# Substitutions in a minibinder against the thioesterase YigI

The target is the medium/long-chain acyl-CoA thioesterase YigI from Enterobacterales.

Target sequence: MSATLLTPEAALQLVGEIFVYHMPFNRALGLELERYEKEYAQLAFNNQPTLVGNWAQSILHGGAIASALDVAAGLVCVGSTLTRHDSITEEELRQRLSRMGTIDLRVDYLRPGRGQRFTASSTLLRAGNKVAVARVELHNEEQVYIASATATYMVG

Starting binder: DYDEDDLKDLKDLLDDMKDYAKSLKGRKREFFRRVFRRMLKDGGKVSFREHYSDLKALLNFFRKYFQ

Predicted starting complex, target first:
Amino acid sequence: MSATLLTPEAALQLVGEIFVYHMPFNRALGLELERYEKEYAQLAFNNQPTLVGNWAQSILHGGAIASALDVAAGLVCVGSTLTRHDSITEEELRQRLSRMGTIDLRVDYLRPGRGQRFTASSTLLRAGNKVAVARVELHNEEQVYIASATATYMVG
Amino acid sequence: DYDEDDLKDLKDLLDDMKDYAKSLKGRKREFFRRVFRRMLKDGGKVSFREHYSDLKALLNFFRKYFQ
Repeated sequence: MSATLLTPEAALQLVGEIFVYHMPFNRALGLELERYEKEYAQLAFNNQPTLVGNWAQSILHGGAIASALDVAAGLVCVGSTLTRHDSITEEELRQRLSRMGTIDLRVDYLRPGRGQRFTASSTLLRAGNKVAVARVELHNEEQVYIASATATYMVG
Repeated sequence: DYDEDDLKDLKDLLDDMKDYAKSLKGRKREFFRRVFRRMLKDGGKVSFREHYSDLKALLNFFRKYFQ
């Protein structure tokens, strides 16, 4: 069959790779995909000069924080649609990827983004046919709770 | 067990994937090879036919949408 099916597992793996290791902005953040599961995603990244907002203190820019949280939320939201049911074609996967996007991201900045390595973790809160909702948190290497967000994502 | 036709189909697919990788440049080639290697590594979680289909769908996805 030339119109071939991807298993849910393969679709999830491909999406994780695209989001984290292909998309230019996400690559520029230096994101690494640590876990990607049906209702959970976890990214990590190291501090680096291009991510610093407070140039005197090596504190993460608020935009870098929001961006990492947004990627983690998108992963778990899109992933929920890929692991729910049957295999999909590569064309259907492309169509879903082309239509997905952040609807809303509300970030609470709880503490300065201080540290050398950060982990953004997302948990699925609700999965609908067209919209999914996730909770996302950012911690540093000492488990300091830096930021949280609720994100609404277009998935259909 | 899969038969000799199945093995030939897989070999042909792997050859096609290697040829496709040679047609890519720089970061696109690196990314394709990374995805290919990781999908091969995880193939033990599904049947041979599902694994073959996943690899073929991967190649088709890249050919159609990463150009």

All structures and binding outcomes here are predictions from a modelled interface, not measurements.

## Tyrosine in place of Arg27, arginine in place of Lys64

The binder's Arg27 lies against the like-charged Arg27 of the target, while binder Lys64 forms a salt bridge with target Glu90. The substitutions are predicted to be tolerated, with no clear gain, so the starting design remains the current lead. Tyr27 hydrogen-bonds to the target's Arg27 and Tyr21 backbone, and Arg64 keeps the bridge while reaching target Met1.

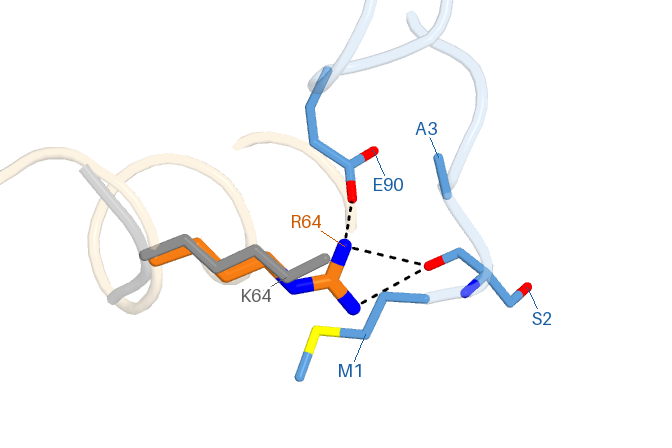
Arginine (orange) in place of Lys64 (gray), with target Met1 and Glu90 (blue). Only one of the repeated predictions is pictured each time, with dashes for its possible hydrogen bonds; only those that persist from model to model count as bonds in the text.

## Tyrosine in place of Phe31, leucine in place of Val35

On binder helix 2, Phe31 nestles among target Glu17, Ile18, Tyr21 and His22, and Val35 also touches Glu17. This pair is predicted to be severely damaging, leaving no reliable binding mode. Both side chains grow, so crowding around Glu17 is a possible cause.

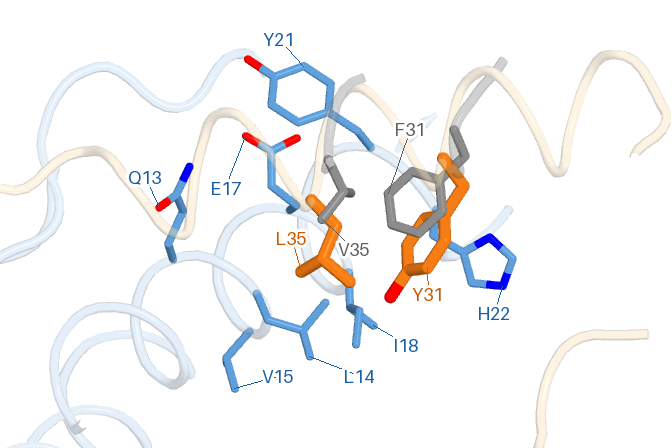
Tyr31 and Leu35 overlaid on the lead's pose, near target Glu17, Ile18 and Tyr21.

## Lysine in place of Arg27, leucine in place of Phe31

Binder Arg27 meets its target namesake, and Phe31 covers the neighbouring patch around target Tyr21. The change is predicted to be highly damaging, and the binder's placement becomes uncertain. Lysine may preserve the charge repulsion while leucine offers less packing surface, but their effects cannot be separated.

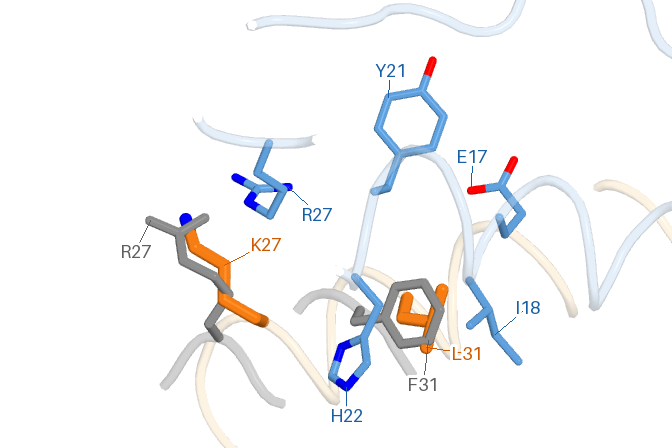
Binder Lys27 and Leu31, with target Tyr21, His22 and Arg27.

## Leucine in place of Phe31, asparagine in place of Tyr65

Phe31 lies over target Ile18 and its neighbours; Tyr65, on binder helix 3, contacts target Glu90 and Arg94 and hydrogen-bonds to Glu91. Replacing both is predicted to be very damaging, and no convincing complex forms. Losing a ring from each helix may remove too much packing.

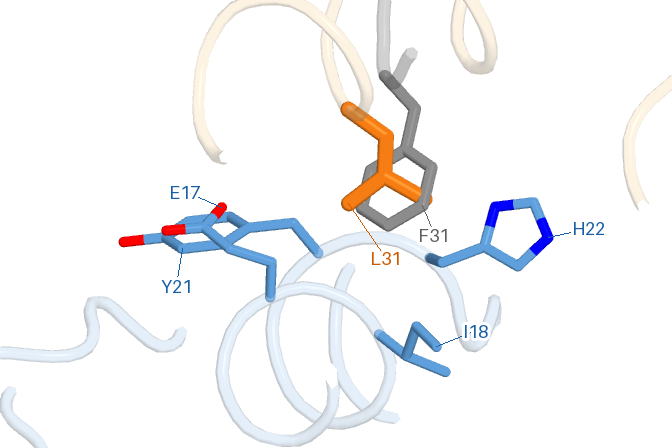
Leucine in place of Phe31, with target Glu17, Ile18, Tyr21 and His22.

## Asparagine in place of Phe61, glutamine in place of Tyr65

Binder Phe61 spans target Leu14, Ile18, Glu90, Leu93 and Arg94, with Tyr65 sharing Glu90 and Arg94. The two amides are predicted to be severely damaging. No dependable pose emerges, plausibly because small polar groups cover leucine and isoleucine surfaces poorly.

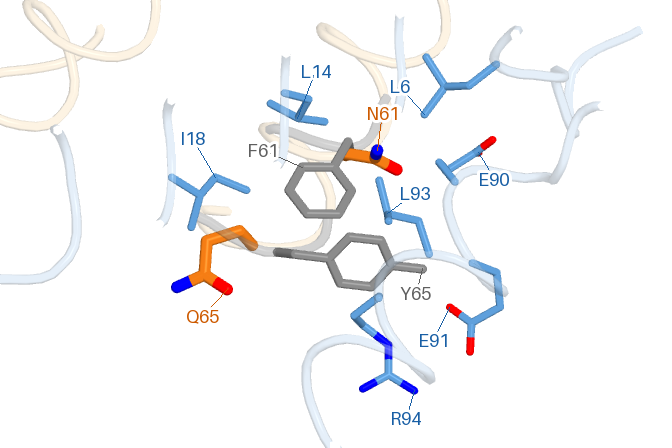
Asn61 and Gln65 overlaid on the lead's pose, near target Leu14, Glu90 and Arg94.

## Isoleucine in place of Arg34, tyrosine in place of Phe61

Binder Arg34 pairs with target Glu17 and leans on Tyr21, while Phe61 occupies the patch around target Leu14. These substitutions are predicted to be strongly damaging, with no settled docking position. Isoleucine cannot form a salt bridge, and tyrosine may bury an unsatisfied hydroxyl; either could be responsible.

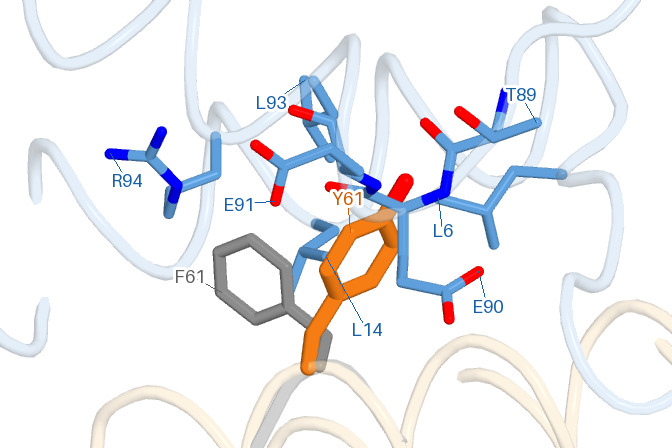
Tyr61 overlaid on the lead's pose, near target Leu14, Glu90 and Leu93.

## Tyrosine in place of Arg27, leucine in place of Tyr65

Binder Arg27 faces the positive target Arg27, and Tyr65 sits by target Glu90, Glu91 and Arg94. This combination is predicted to be advantageous, and both substitutions enter the current lead.

Tyr27 rests against target Tyr21 and Arg27, hydrogen-bonding to the former's backbone and to the latter. Leu65 contacts target His22 instead of the charged patch. Relieving repulsion looks helpful, but Tyr27 brings no net gain alongside Arg64, so Leu65 or the pairing may matter.

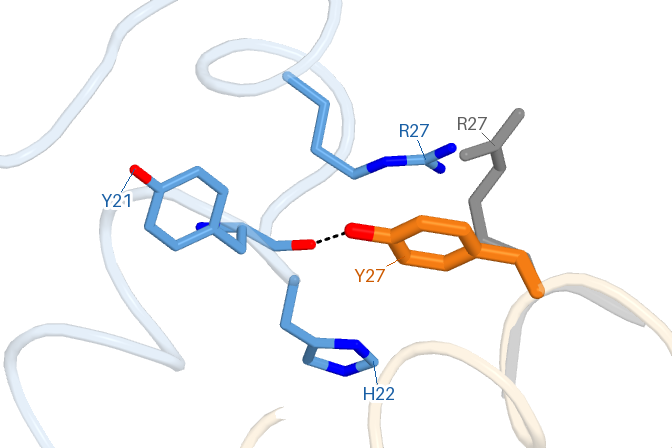
Tyrosine in place of binder Arg27, with target Tyr21, His22 and Arg27.

## Tryptophan in place of Phe31, tyrosine in place of Lys64

Phe31 adjoins target Tyr21 and His22, and binder Lys64 now bridges to target Glu91 beside Arg94. The bulkier pair is predicted to be highly damaging, and the binder cannot be placed reliably. Tryptophan may be hard to accommodate, and tyrosine gives up the salt bridge.

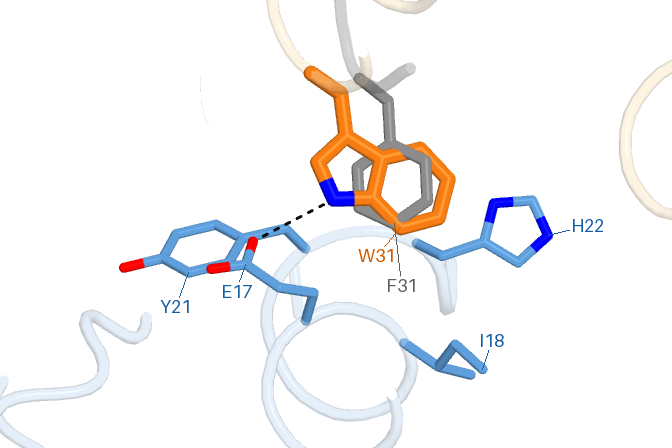
Tryptophan in place of Phe31, with target Glu17, Ile18, Tyr21 and His22.

## Serine in place of Tyr27, glutamine in place of Arg38

Binder Tyr27 engages target Tyr21 and Arg27; Arg38 hydrogen-bonds through its backbone to target Gln13 and pairs with Glu17. The exchange is predicted to be very damaging, yielding no trustworthy pose. Serine probably lacks the ring's reach, and glutamine lacks the charge that complements Glu17.

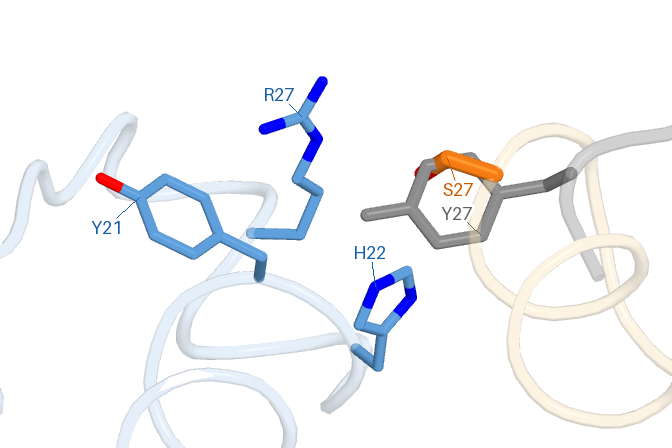
Serine in place of Tyr27, with target Tyr21, His22 and Arg27.

## Tyrosine in place of Met39, asparagine in place of Asp54

Met39, on binder helix 2, touches only target Ala10. Asp54, on helix 3, also meets Ala10 and hydrogen-bonds to the side chain and backbone of target Thr7. Together the substitutions are predicted to be advantageous, and this design becomes the current lead.

Tyr39 spreads across target Leu6, Ala10 and Gln13 and hydrogen-bonds to the Ala10 backbone, while Asn54 retains the aspartate's contacts. Binder Tyr27 gains packing and a hydrogen bond with target His22, losing its packing on Tyr21 and its bond to Arg27. The broader reach of Tyr39 is a plausible benefit, though neither substitution is tested alone.

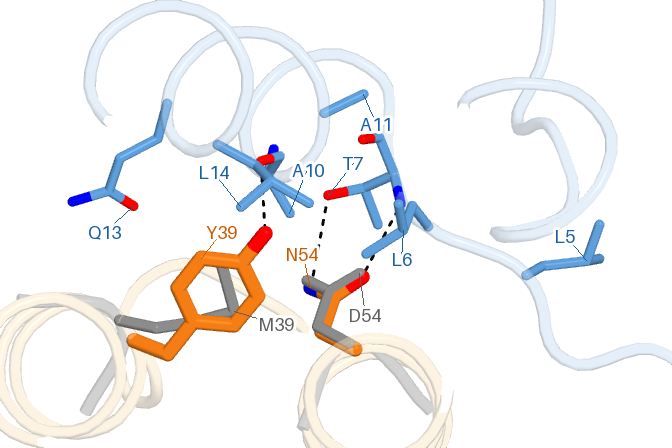
Binder Tyr39 and Asn54, with target Leu6, Thr7, Ala10 and Gln13.

## Lysine in place of both Arg38 and Arg63

Binder Arg38 touches target Gln13 and bridges to Glu17, whereas Arg63 has no lasting target contact. The lysines are predicted to be tolerated, roughly matching the current lead, and are not kept. Lys38 preserves the bridge and lies against both partners, suggesting that positive charge matters more here than arginine's shape.

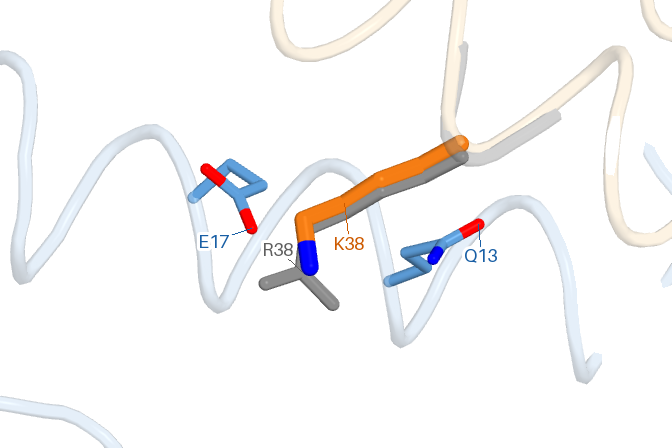
Lysine in place of Arg38, with target Gln13 and Glu17.

## Glutamate in place of Tyr27, phenylalanine in place of Asn54, methionine in place of Leu65

Binder Tyr27 and Leu65 both meet target His22, and Asn54 hydrogen-bonds to target Thr7. The trio is predicted to be severely damaging, with no credible bound arrangement. Phenylalanine's side chain cannot supply the bonds to Thr7, which is one possible cause among three changes.

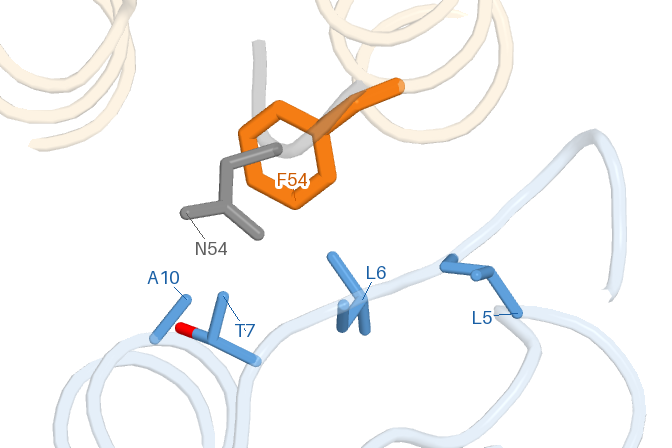
Phenylalanine in place of Asn54, with target Thr7 and Ala10.

## Methionine in place of Phe61, glutamate in place of Lys64

Binder Phe61 contacts target Leu14, Ile18, Glu90 and Arg94, and Lys64 pairs with target Glu91. Changing both is predicted to be strongly damaging.

Met61 reaches target Leu93 but loses Ile18 and Glu90. Glu64 bridges to target Arg94 yet approaches the negative Glu90. Binder Leu58 also leaves target Leu14, and Tyr27 loses its bond to the target backbone. The new bridge apparently cannot offset thinner packing and fresh repulsion.

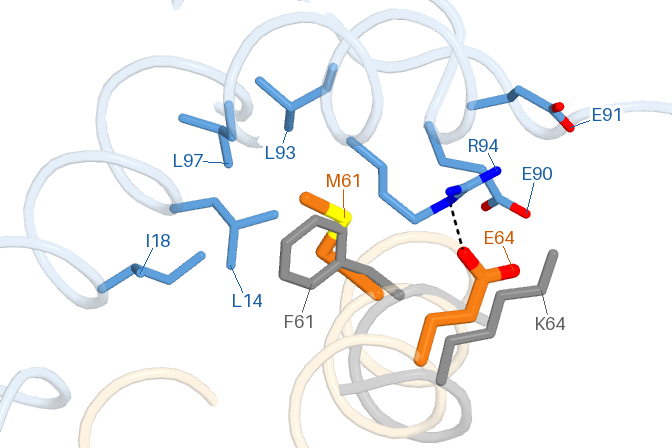
Binder Met61 and Glu64, with target Leu14, Ile18, Glu90 and Arg94.

## Threonine in place of Ala57, leucine in place of Phe61

The binder's small Ala57 sits against target Thr4 and Leu6, a turn from where Phe61 covers target Leu14 and Ile18. This pair is predicted to be highly damaging, leaving the docking unresolved. Branched threonine may crowd the target, and leucine may not fill the ring's space.

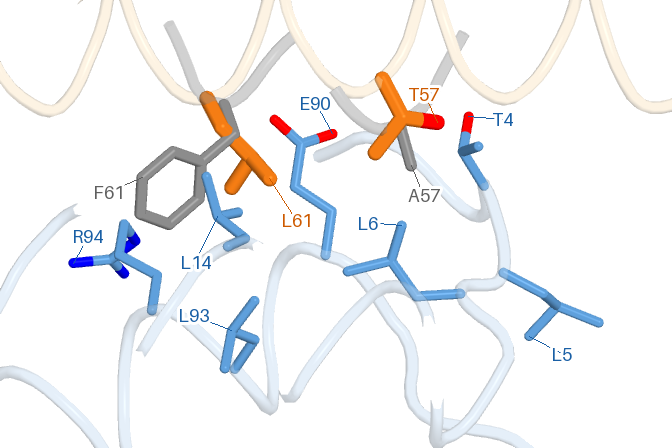
Binder Thr57 and Leu61, with target Thr4, Leu6, Leu14 and Glu90.

## Leucine in place of Arg38, asparagine in place of Lys56, leucine in place of Ala57

In the binder, Arg38 bridges to target Glu17, Lys56 has no persistent partner, and Ala57 abuts target Thr4 and Leu6. The set is predicted to be very damaging, and no well-defined complex results. Lost charge at 38 and excess bulk at 57 are both reasonable suspects.

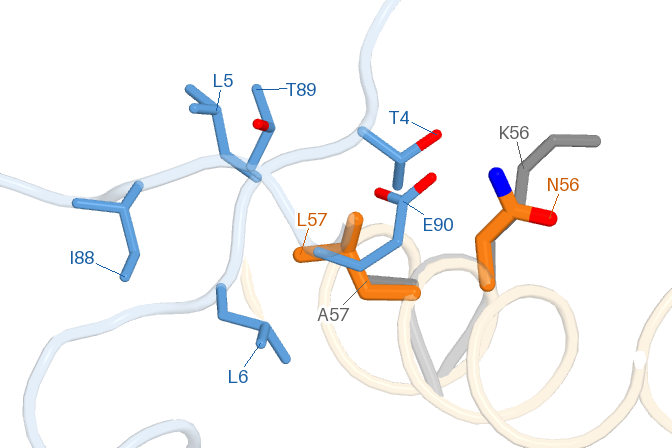
Asn56 and Leu57 overlaid on the lead's pose, near target Thr4, Leu6 and Glu90.

## Arginine in place of Glu30, leucine in place of Phe31, methionine in place of Asp42

Along binder helix 2, Glu30 makes no consistent target contact, Phe31 covers target Glu17, Ile18, Tyr21 and His22, and Asp42 only grazes target Gln13. The substitutions are predicted to be advantageous, and all three join the current lead.

Met42 lies across target Glu9, Ala10 and Gln13, Leu31 keeps the ring's partners except Ile18, and Arg30 remains unengaged. Binder Tyr27 and Leu58 shed some contacts. Added packing at 42, with one less negative charge near Glu9, may explain the gain. Leu31 also appears in two much poorer designs, so its companions seem to matter.

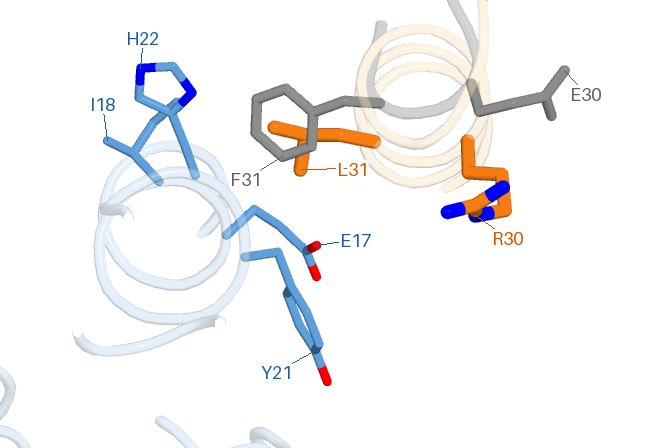
Binder Arg30 and Leu31, with target Glu17, Ile18, Tyr21 and His22.

## Glutamate in place of Arg38, alanine in place of Ser53

Binder Arg38 pairs with target Glu17, and Ser53 hydrogen-bonds to the backbone of target Leu5. Replacing them is predicted to be severely damaging, with no reliable placement. Glutamate probably repels Glu17, and alanine has no hydroxyl to offer Leu5.

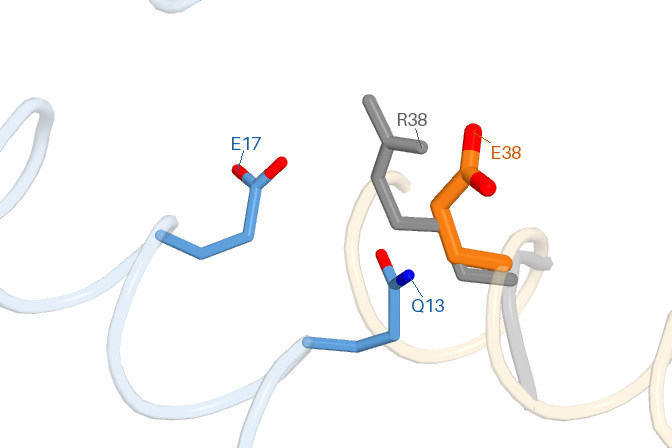
Glu38 overlaid on the lead's pose, near target Gln13 and Glu17.

## Arginine in place of Met42, glutamate in place of Phe61

Binder Met42 covers target Glu9, Ala10 and Gln13, while Phe61 spans target Leu14, Ile18, Glu90 and Arg94. The charged replacements are predicted to be highly damaging, and the pose becomes uncertain. Burying a carboxylate among nonpolar residues and beside Glu90 is likely costly, though Arg42 may contribute.

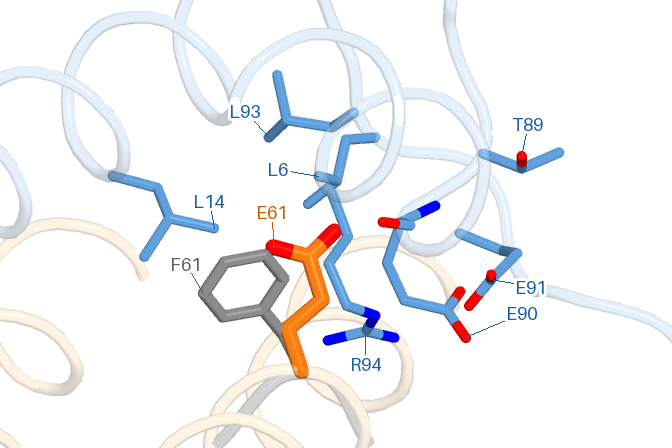
Glu61 overlaid on the lead's pose, near target Leu14, Glu90 and Arg94.

## Tryptophan in place of Leu31, phenylalanine in place of Leu58

Binder Leu31 touches target Glu17, Tyr21 and His22, while Leu58 just brushes target Leu14. Enlarging both is predicted to be strongly damaging. Trp31 gains target Ile18 and a hydrogen bond to Glu17, but Phe58 only skims target Leu6, and binder Phe62 and Phe66 lose target Leu14 and His22, respectively. The added bulk may displace helix 3.

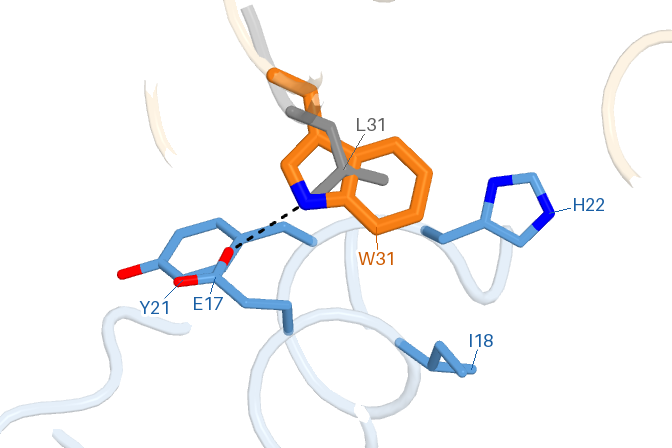
Tryptophan in place of Leu31, with target Glu17, Ile18, Tyr21 and His22.

## What YigI wants from a binder

The best design carries Tyr27, Arg30, Leu31, Tyr39, Met42, Asn54 and Leu65. Its interface is modelled with confidence, and these substitutions together are predicted to be highly advantageous over the start.

Final binder: DYDEDDLKDLKDLLDDMKDYAKSLKGYKRRLFRRVFRRYLKMGGKVSFREHYSNLKALLNFFRKLFQ

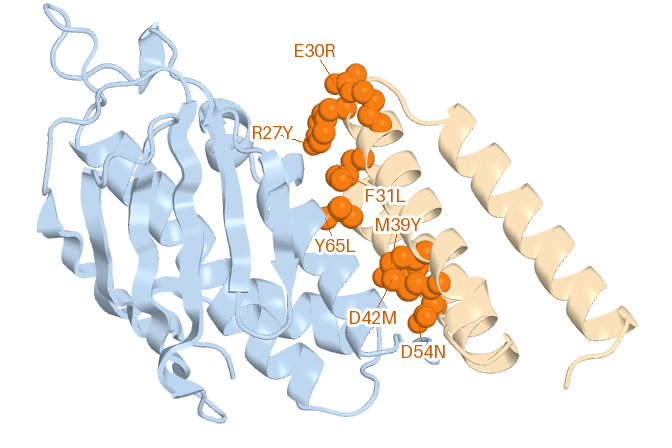
The final complex, with the target pale blue, the binder pale orange and the changed side chains as orange spheres.

On binder helix 2, the predictions favor positive side chains at 34 and 38 around target Glu17, tyrosine at 27 beside target His22 and Arg27, and broad packing from Tyr39 and Met42 around target Ala10. Position 31 accepts phenylalanine or, in suitable company, leucine.

On helix 3, they favor phenylalanine at 61 over target Leu14 and Ile18, a small residue at 57, and hydrogen-bonding side chains at 53 and 54 for target Leu5 and Thr7. A positive residue at 64 and leucine at 65 complete this face.

They argue against replacing Phe61, removing positive charge near target Glu17, or adding bulk at binder positions 31, 54, 57 and 58. Because every design changes several residues, these preferences remain inferences from combinations.